The starting design is a nanobody (VHH) modelled against a type II toxin-antitoxin system RelE/ParE family toxin from Streptomyces. It lies across a target helix and extends its CDR3 over the neighbouring strands and loops.

Starting design: EVQLLESGGGEVQPGGSLRLSCAASGFPISIYILSWYRQAPGKQREWVSTIVTTGTTFYAESVKGRFTISRDNAKNTLYLQMSSLRAEDTAVYYCAAEYYQINFGSRPEAESYNYWGQGTLVTVKP

Target: MAQWVITAENHDSELHAFQTVKKFEGTREEAQAQLRAVAESGHVAGVPYSPKRRMVFRYGGEDAYYVRVYGKLSRTRVVFRLAELVFDTDWADKN

Predicted structure:
Amino acid sequence: MAQWVITAENHDSELHAFQTVKKFEGTREEAQAQLRAVAESGHVAGVPYSPKRRMVFRYGGEDAYYVRVYGKLSRTRVVFRLAELVFDTDWADKN
Amino acid sequence: EVQLLESGGGEVQPGGSLRLSCAASGFPISIYILSWYRQAPGKQREWVSTIVTTGTTFYAESVKGRFTISRDNAKNTLYLQMSSLRAEDTAVYYCAAEYYQINFGSRPEAESYNYWGQGTLVTVKP
């Protein structure tokens, strides 16, 4: 089991274009499935839930997706990424 | 008020089948990412399967081809059809529902709503 973070990056905004979506423990297999689930169905604010069009592109393997979410008057471009925690200073915990 | 309630667990012979149900109340499952997990005695919880709002399904390799996740939004219920059951499938099975609101601009983290059931036991006899 490893620790994972799913992030979202807004490519249509010049400000605060980054958000943590989910932090969790799991296998890589689970983490990649959870990333894909968020890329397909995470609700992007300002776009109606269950939009008529959401395009999900594989972006460098199983660890990132480029997503275009269409709203009424605009399109939002988002990159969802999976990150593995590989070092934490609190790992000095020695039981 | 919010609840996930699993049912359908029980004892089966190897090669047998069971259908698990997870009835949700207090929220609509149609907008949630829905998953099954399982935990055998003395082991860590294991991811089994996920179905997303669009209907796309994912399975752990250990259950692929034997288990089918599905949902009925009108009945607000998630299902796991299990077949070709093996002793290693013996576990308490949990359903989970997750919703993420992704709002760029003012927040470092998405809002999330996460719910878990209490579990239903599946025993596959040796």

Every structure here is predicted, and every verdict on binding is computed from those models rather than measured. Numbering is sequential along each chain and follows no antibody scheme.

Binder residues I33, W47, V52 and F58 cover the target helix around A33 and A37, while binder Y37, T50, T54 and T56 hydrogen bond to its polar side chains. In CDR3, Y100, I102 and F104 rest on a largely nonpolar target surface that includes A8, V21, V38, V78 and F80. The CDR3 backbone pairs with target T20, H43 and A45, and binder E98 and E109 form salt bridges with target K22 and K23, respectively. Each round is compared with the parent, the best design up to that point.

Round 1 makes the replacement E98I in CDR3, at the glutamate that pairs with target K22. The variant scores far below the parent, and no reliable pose emerges. Isoleucine can neither balance the lysine's charge nor hydrogen bond to it, so the missing salt bridge is the likely cost.

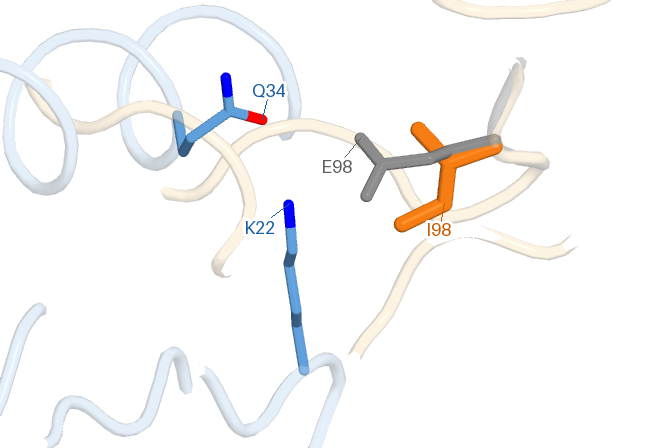
E98I laid onto the parent's pose, with the old side chain in gray, the new one in orange and target K22 and Q34 in blue. Dashes in these pictures mark polar contacts in a single prediction; some don't hold up in repeat predictions, and the text doesn't count them.

Round 2 combines I33V in CDR1 with P108Y in CDR3. I33 lies against target A37 and V38, and P108 shares a backbone hydrogen bond with target T20. The pair is predicted to be tolerated, without a gain, so the parent stays. V33 keeps only target A37, and Y108 makes a backbone hydrogen bond to target Q19 as binder R107 and E109 lose theirs. New packing, of binder V52 on target E40 and binder F104 on target V44, may offset the losses.

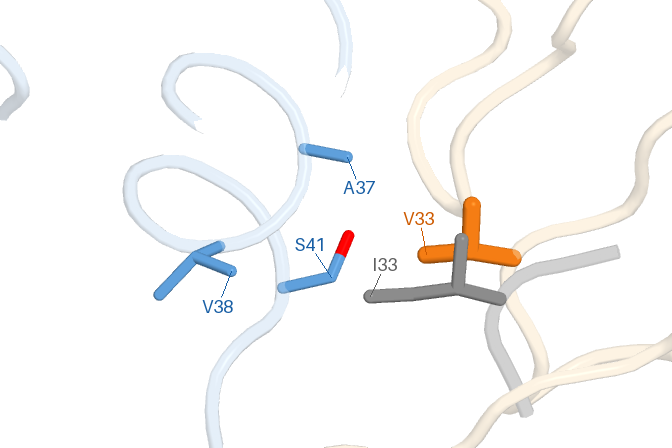
I33V beside target A37, V38 and S41.

Round 3 tries T50L in CDR2, where the threonine hydrogen bonds to target Q34. It scores level with the parent and is not kept. L50 packs against target A33 and Q34, and binder Y37 picks up a hydrogen bond to that glutamine. Binder V52 also gains packing on target E40, and binder Y100 a bond to target K22. These contacts plausibly make up for the hydroxyl.

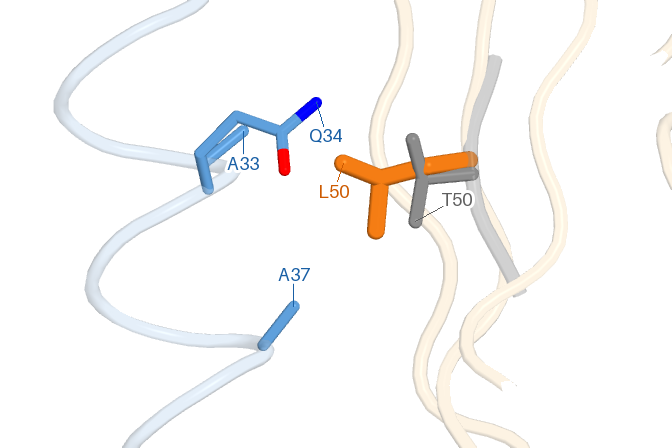
T50L with target A33, Q34 and A37.

Round 4 returns to the partner of target K22 with E98P. The calculation strongly disfavors it and cannot place the binder with confidence. Proline may distort the base of CDR3, but the simpler explanation is the one it shares with isoleucine, the loss of negative charge.

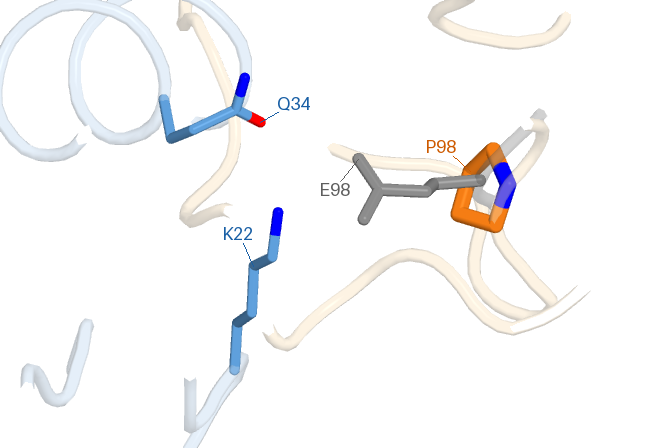
E98P laid onto the parent's pose, near target K22 and Q34.

In round 5, F104Y adds a hydroxyl to the CDR3 ring that sits among target A8, E9, N10, A17, Q19 and V78. This is predicted to be severely damaging, and the resulting pose is too uncertain for its contacts to be trusted. The enclosed site probably has either no room for the hydroxyl or no partner to repay its removal from water.

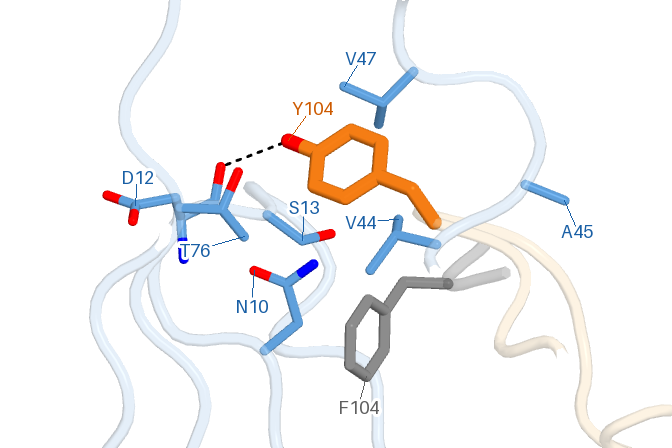
F104Y with target N10, D12, S13, V44, A45, V47 and T76.

Round 6 pairs Y59L in CDR2 with I102H in CDR3. Y59 only grazes target E29, whereas I102 packs against target V21, G42 and F80 and pairs its backbone with target H43 and A45. The variant scores far below the parent and has no dependable pose. A polar imidazole in that nonpolar site is the likelier cause, although the two replacements are not separated.

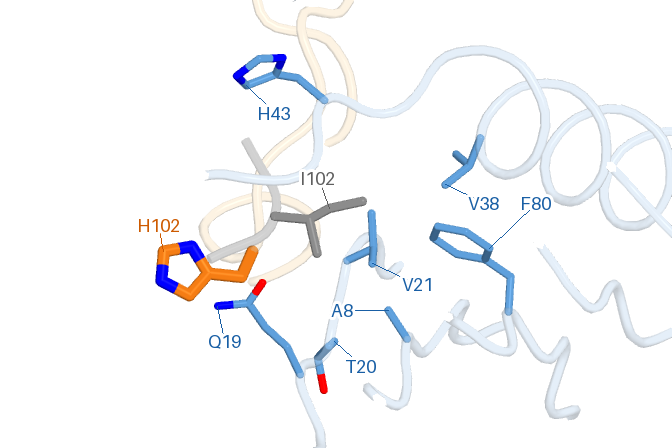
I102H laid onto the parent's pose, among target A8, Q19, T20, V21, V38, H43 and F80.

Round 7 brings together F58Y and E98S. F58, in CDR2, covers target A33, R36 and A37, and E98 holds the salt bridge to target K22. The combination is heavily disfavored by the calculation, leaving the binding mode unresolved. Given rounds 1 and 4, losing the glutamate could account for this alone, so little can be said about tyrosine at 58.

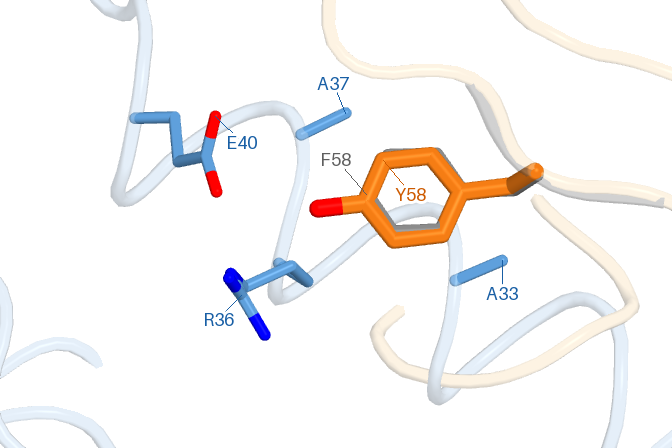
F58Y laid onto the parent's pose, over target A33, R36, A37 and E40.

Round 8 exchanges two phenylalanines, with F58Q over the target helix and F104L in the site lined by target A8, A17 and V78. The predicted damage is large, and no convincing complex forms. Glutamine puts a polar group over the helix's alanines, and leucine lacks the ring's broad, flat face. Either change or both could be responsible.

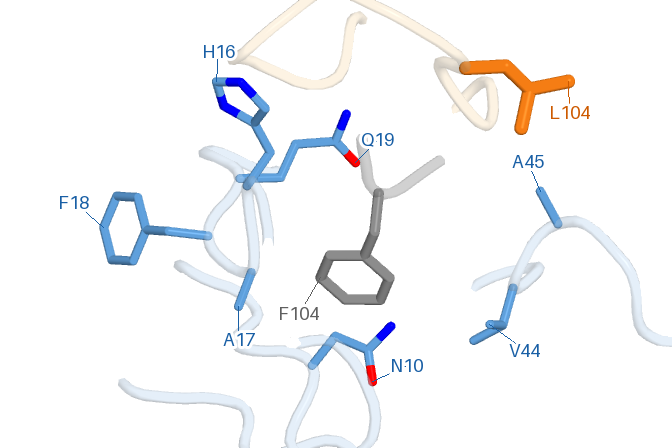
F104L laid onto the parent's pose, with target N10, H16, A17, F18, Q19, V44 and A45.

Round 9 tests T56K in CDR2 with G105A in CDR3. T56 packs against and hydrogen bonds to target E40, while G105 just brushes target H16. The pair scores far below the parent, with no trustworthy pose to inspect. Lysine complements glutamate in charge, but it may be too long to reproduce the threonine's close fit. Alanine could also restrict the loop, and the two effects cannot be told apart.

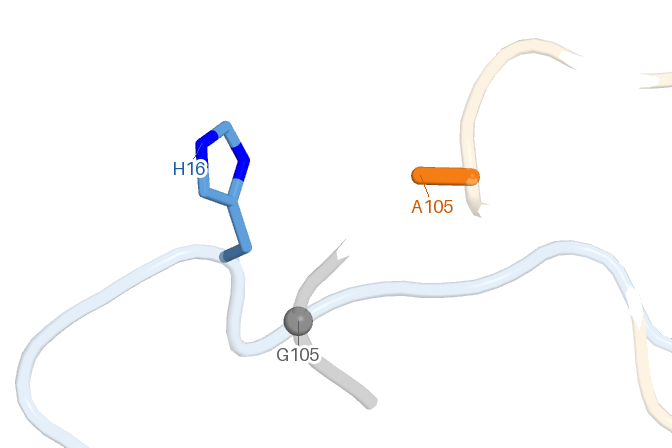
G105A laid onto the parent's pose, near target H16.

Round 10 repeats I33V, next to target A37 and V38, and adds I102T, next to target V21, G42 and F80. The calculation strongly disfavors the variant and leaves its placement uncertain. Because I33V is tolerated in the round 2 pair, suspicion falls on I102T. Like histidine, threonine brings polarity to a site that appears to suit hydrocarbon.

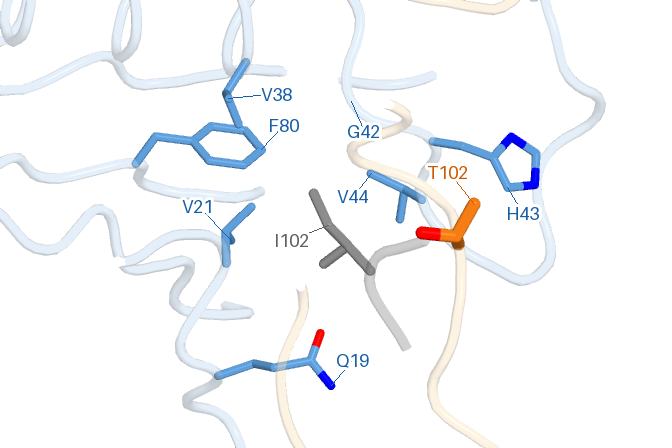
I102T laid onto the parent's pose, among target Q19, V21, V38, G42, H43, V44 and F80.

Round 11 makes V52M in CDR2, where valine rests on target A37. The replacement is predicted to be highly damaging, and the model finds no secure pose. Position 52 faces the helix at close range, so a longer side chain may push the surrounding contacts apart.

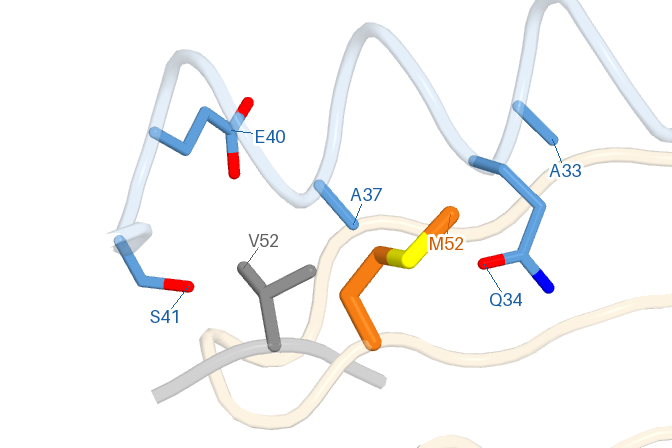
V52M with target A33, Q34, A37, E40 and S41.

Round 12 introduces Q101V and G105N in CDR3. Q101 lies against target H43, and G105 is at the fringe of target H16. The pair is predicted to be advantageous, and both replacements pass into the new parent. V101 still packs against target H43, and N105 has no consistent target contact, so the contacts do not explain the gain. An effect on loop shape is possible, but neither replacement can be credited alone. Glycine is evidently dispensable at 105 here, which tilts suspicion in round 9 toward T56K.

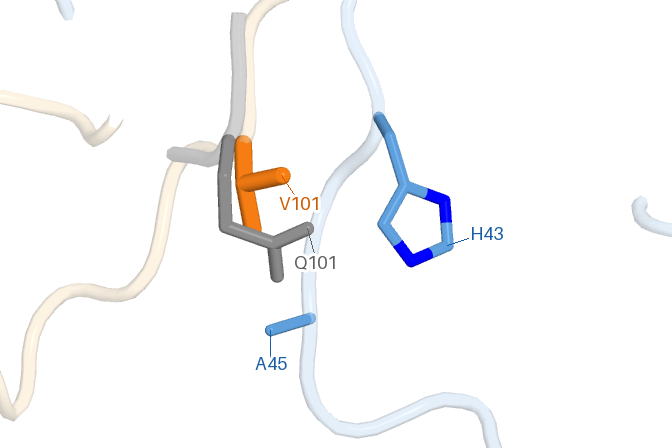
Q101V beside target H43 and A45.

Round 13 tries V52A, again changing the valine that meets target A37. The variant scores above the parent and takes its place. A52 retains that contact, while binder T54 gains packing on target E40 and binder F58 on target A37. Read alongside V52M, this suggests that space is tight and that a smaller side chain lets CDR2 settle against the helix.

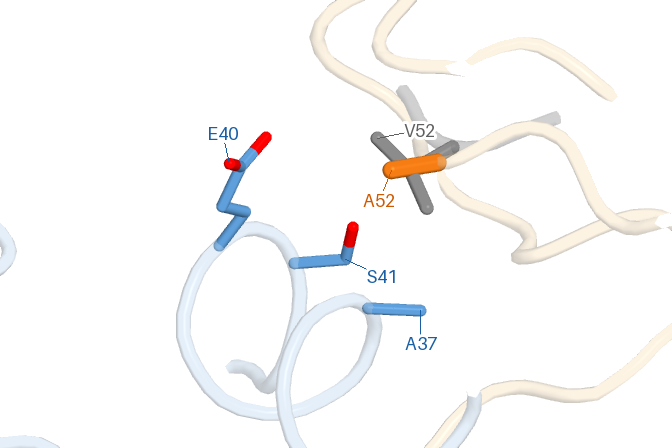
V52A with target A37, E40 and S41.

Round 14 makes Y59W at the CDR2 position that skims target E29. The calculation has no preference, and the parent stays. Tryptophan scarcely reaches the same glutamate, so its larger ring probably adds little to the interface.

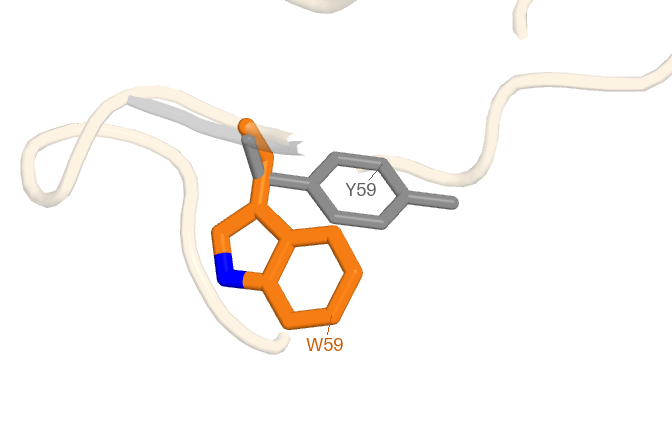
Y59W, with no target residue close enough to be drawn.

Round 15 tests T53I in CDR2. In the parent, T53 packs against target S41 and makes both a backbone and a side-chain hydrogen bond with it. The replacement is disfavored by the calculation and is dropped. I53 keeps the packing and the backbone bond, and binder I102 gains contact with target V21, but the side-chain bond is gone. The pairing of threonine and serine hydroxyls appears to be worth more than added nonpolar surface.

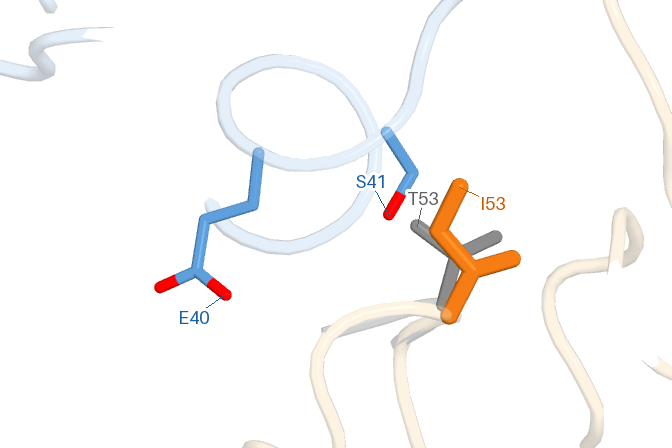
T53I beside target E40 and S41.

Round 16 places A110R in CDR3, where alanine touches target Q19 and V21 and pairs its backbone with target T20. It scores about the same as the parent and is not carried forward. R110 only glances off target Y49, and the loop's contacts shift. Binder F104 and R107 lose their contacts with target Q19, and binder P108 its bond to target T20. In exchange, binder V101, R107 and E109 gain contacts with target Q19, A45 and H43, respectively. The loop seems to absorb the bulk by rearranging.

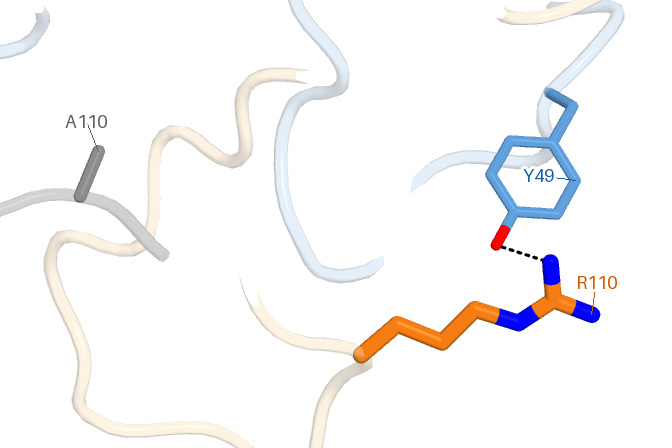
A110R near target Y49, with the parent binder laid onto the variant's pose.

Round 17 makes S35T in CDR1, at a serine in marginal contact with target Q34. It is predicted to be tolerated, leaving the parent unchanged. T35 remains just as marginal, and binder F104 loses its packing on target Q19. The extra methyl group apparently finds little to touch.

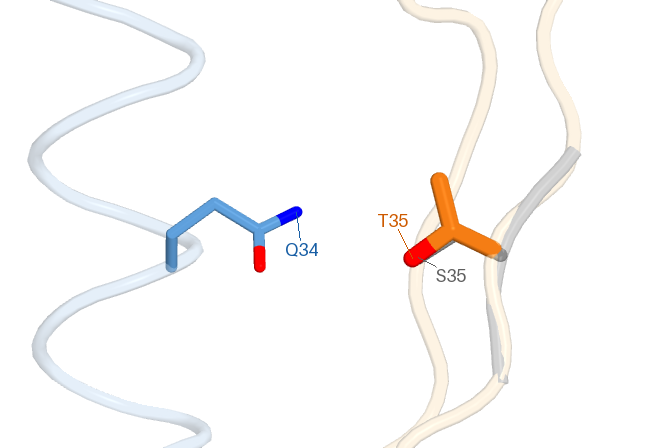
S35T near target Q34.

Round 18 tries N103T in CDR3, where asparagine lies against target A45 and has a backbone hydrogen bond to target Q19. The calculation neither favors nor disfavors it, so N103 stays. T103 preserves both contacts, and binder T103, F104 and N105 all gain hydrogen bonds to target Q19, while binder F104 and A110 stop packing against it. Trading packing for hydrogen bonds, which must compete with water, may simply break even.

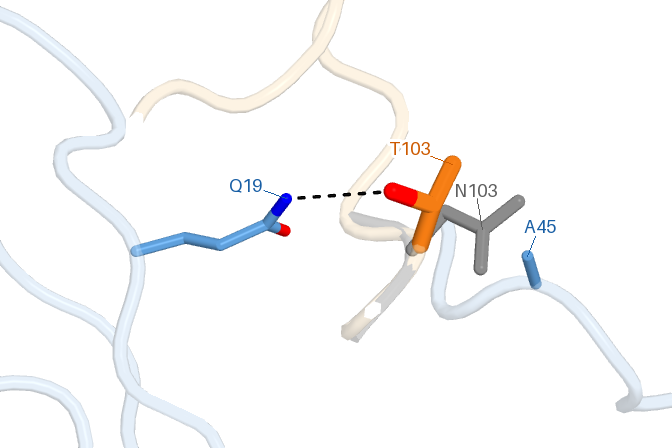
N103T with target Q19 and A45.

Round 19 combines Y99K and R107S in CDR3. Y99 rests on target H43, and R107 makes a backbone hydrogen bond to target Q19. The variant scores on a par with the parent and is not adopted. K99 packs against target Y49 instead, S107 keeps the backbone bond, and binder I102 gains contact with target V21. Lysine's hydrocarbon stem may supply substitute packing, and the bond at 107 does not appear to need arginine.

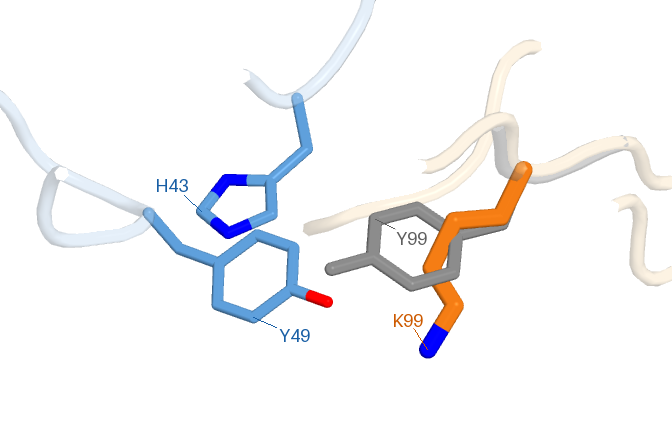
Y99K with target H43 and Y49.

The best design overall is the one from round 13, carrying V52A, Q101V and G105N. It scores far above the starting design, and its interface is predicted with confidence.

Final design: EVQLLESGGGEVQPGGSLRLSCAASGFPISIYILSWYRQAPGKQREWVSTIATTGTTFYAESVKGRFTISRDNAKNTLYLQMSSLRAEDTAVYYCAAEYYVINFNSRPEAESYNYWGQGTLVTVKP

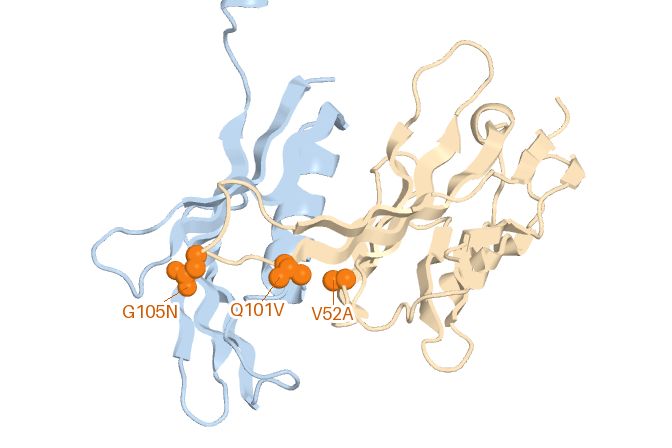
The whole final complex, with the target in pale blue, the binder in pale orange and the side chains changed by V52A, Q101V and G105N as orange spheres.

Against this target, the predictions favor a CDR3 with glutamate at 98 facing target K22, isoleucine at 102 against target G42 and F80, and phenylalanine at 104 in the site around target A8 and V78. Removing the charge at 98 or adding a hydroxyl at 104 is strongly disfavored. Polar residues at 102 also look best avoided, though that evidence comes from paired replacements. The best model keeps binder Y100 on target V21, K22 and V38, along with the backbone pairing to target T20, H43 and A45. Valine at 101 and asparagine at 105 are favored as a pair.

Along the target helix, the predictions favor a compact CDR2, with alanine at 52 over target A37 and threonine at 53 bonding to target S41. A long side chain at 52 and loss of the hydroxyl at 53 are the changes to avoid. Keeping binder T54 and T56 against target E40, and binder F58 over target A33 and A37, is prudent, although none is tested alone. Binder positions 33, 35, 50, 59, 99, 103, 107, 108 and 110 each accept a replacement, singly or in a pair, with no clear change in predicted binding, and they offer the most room for variation.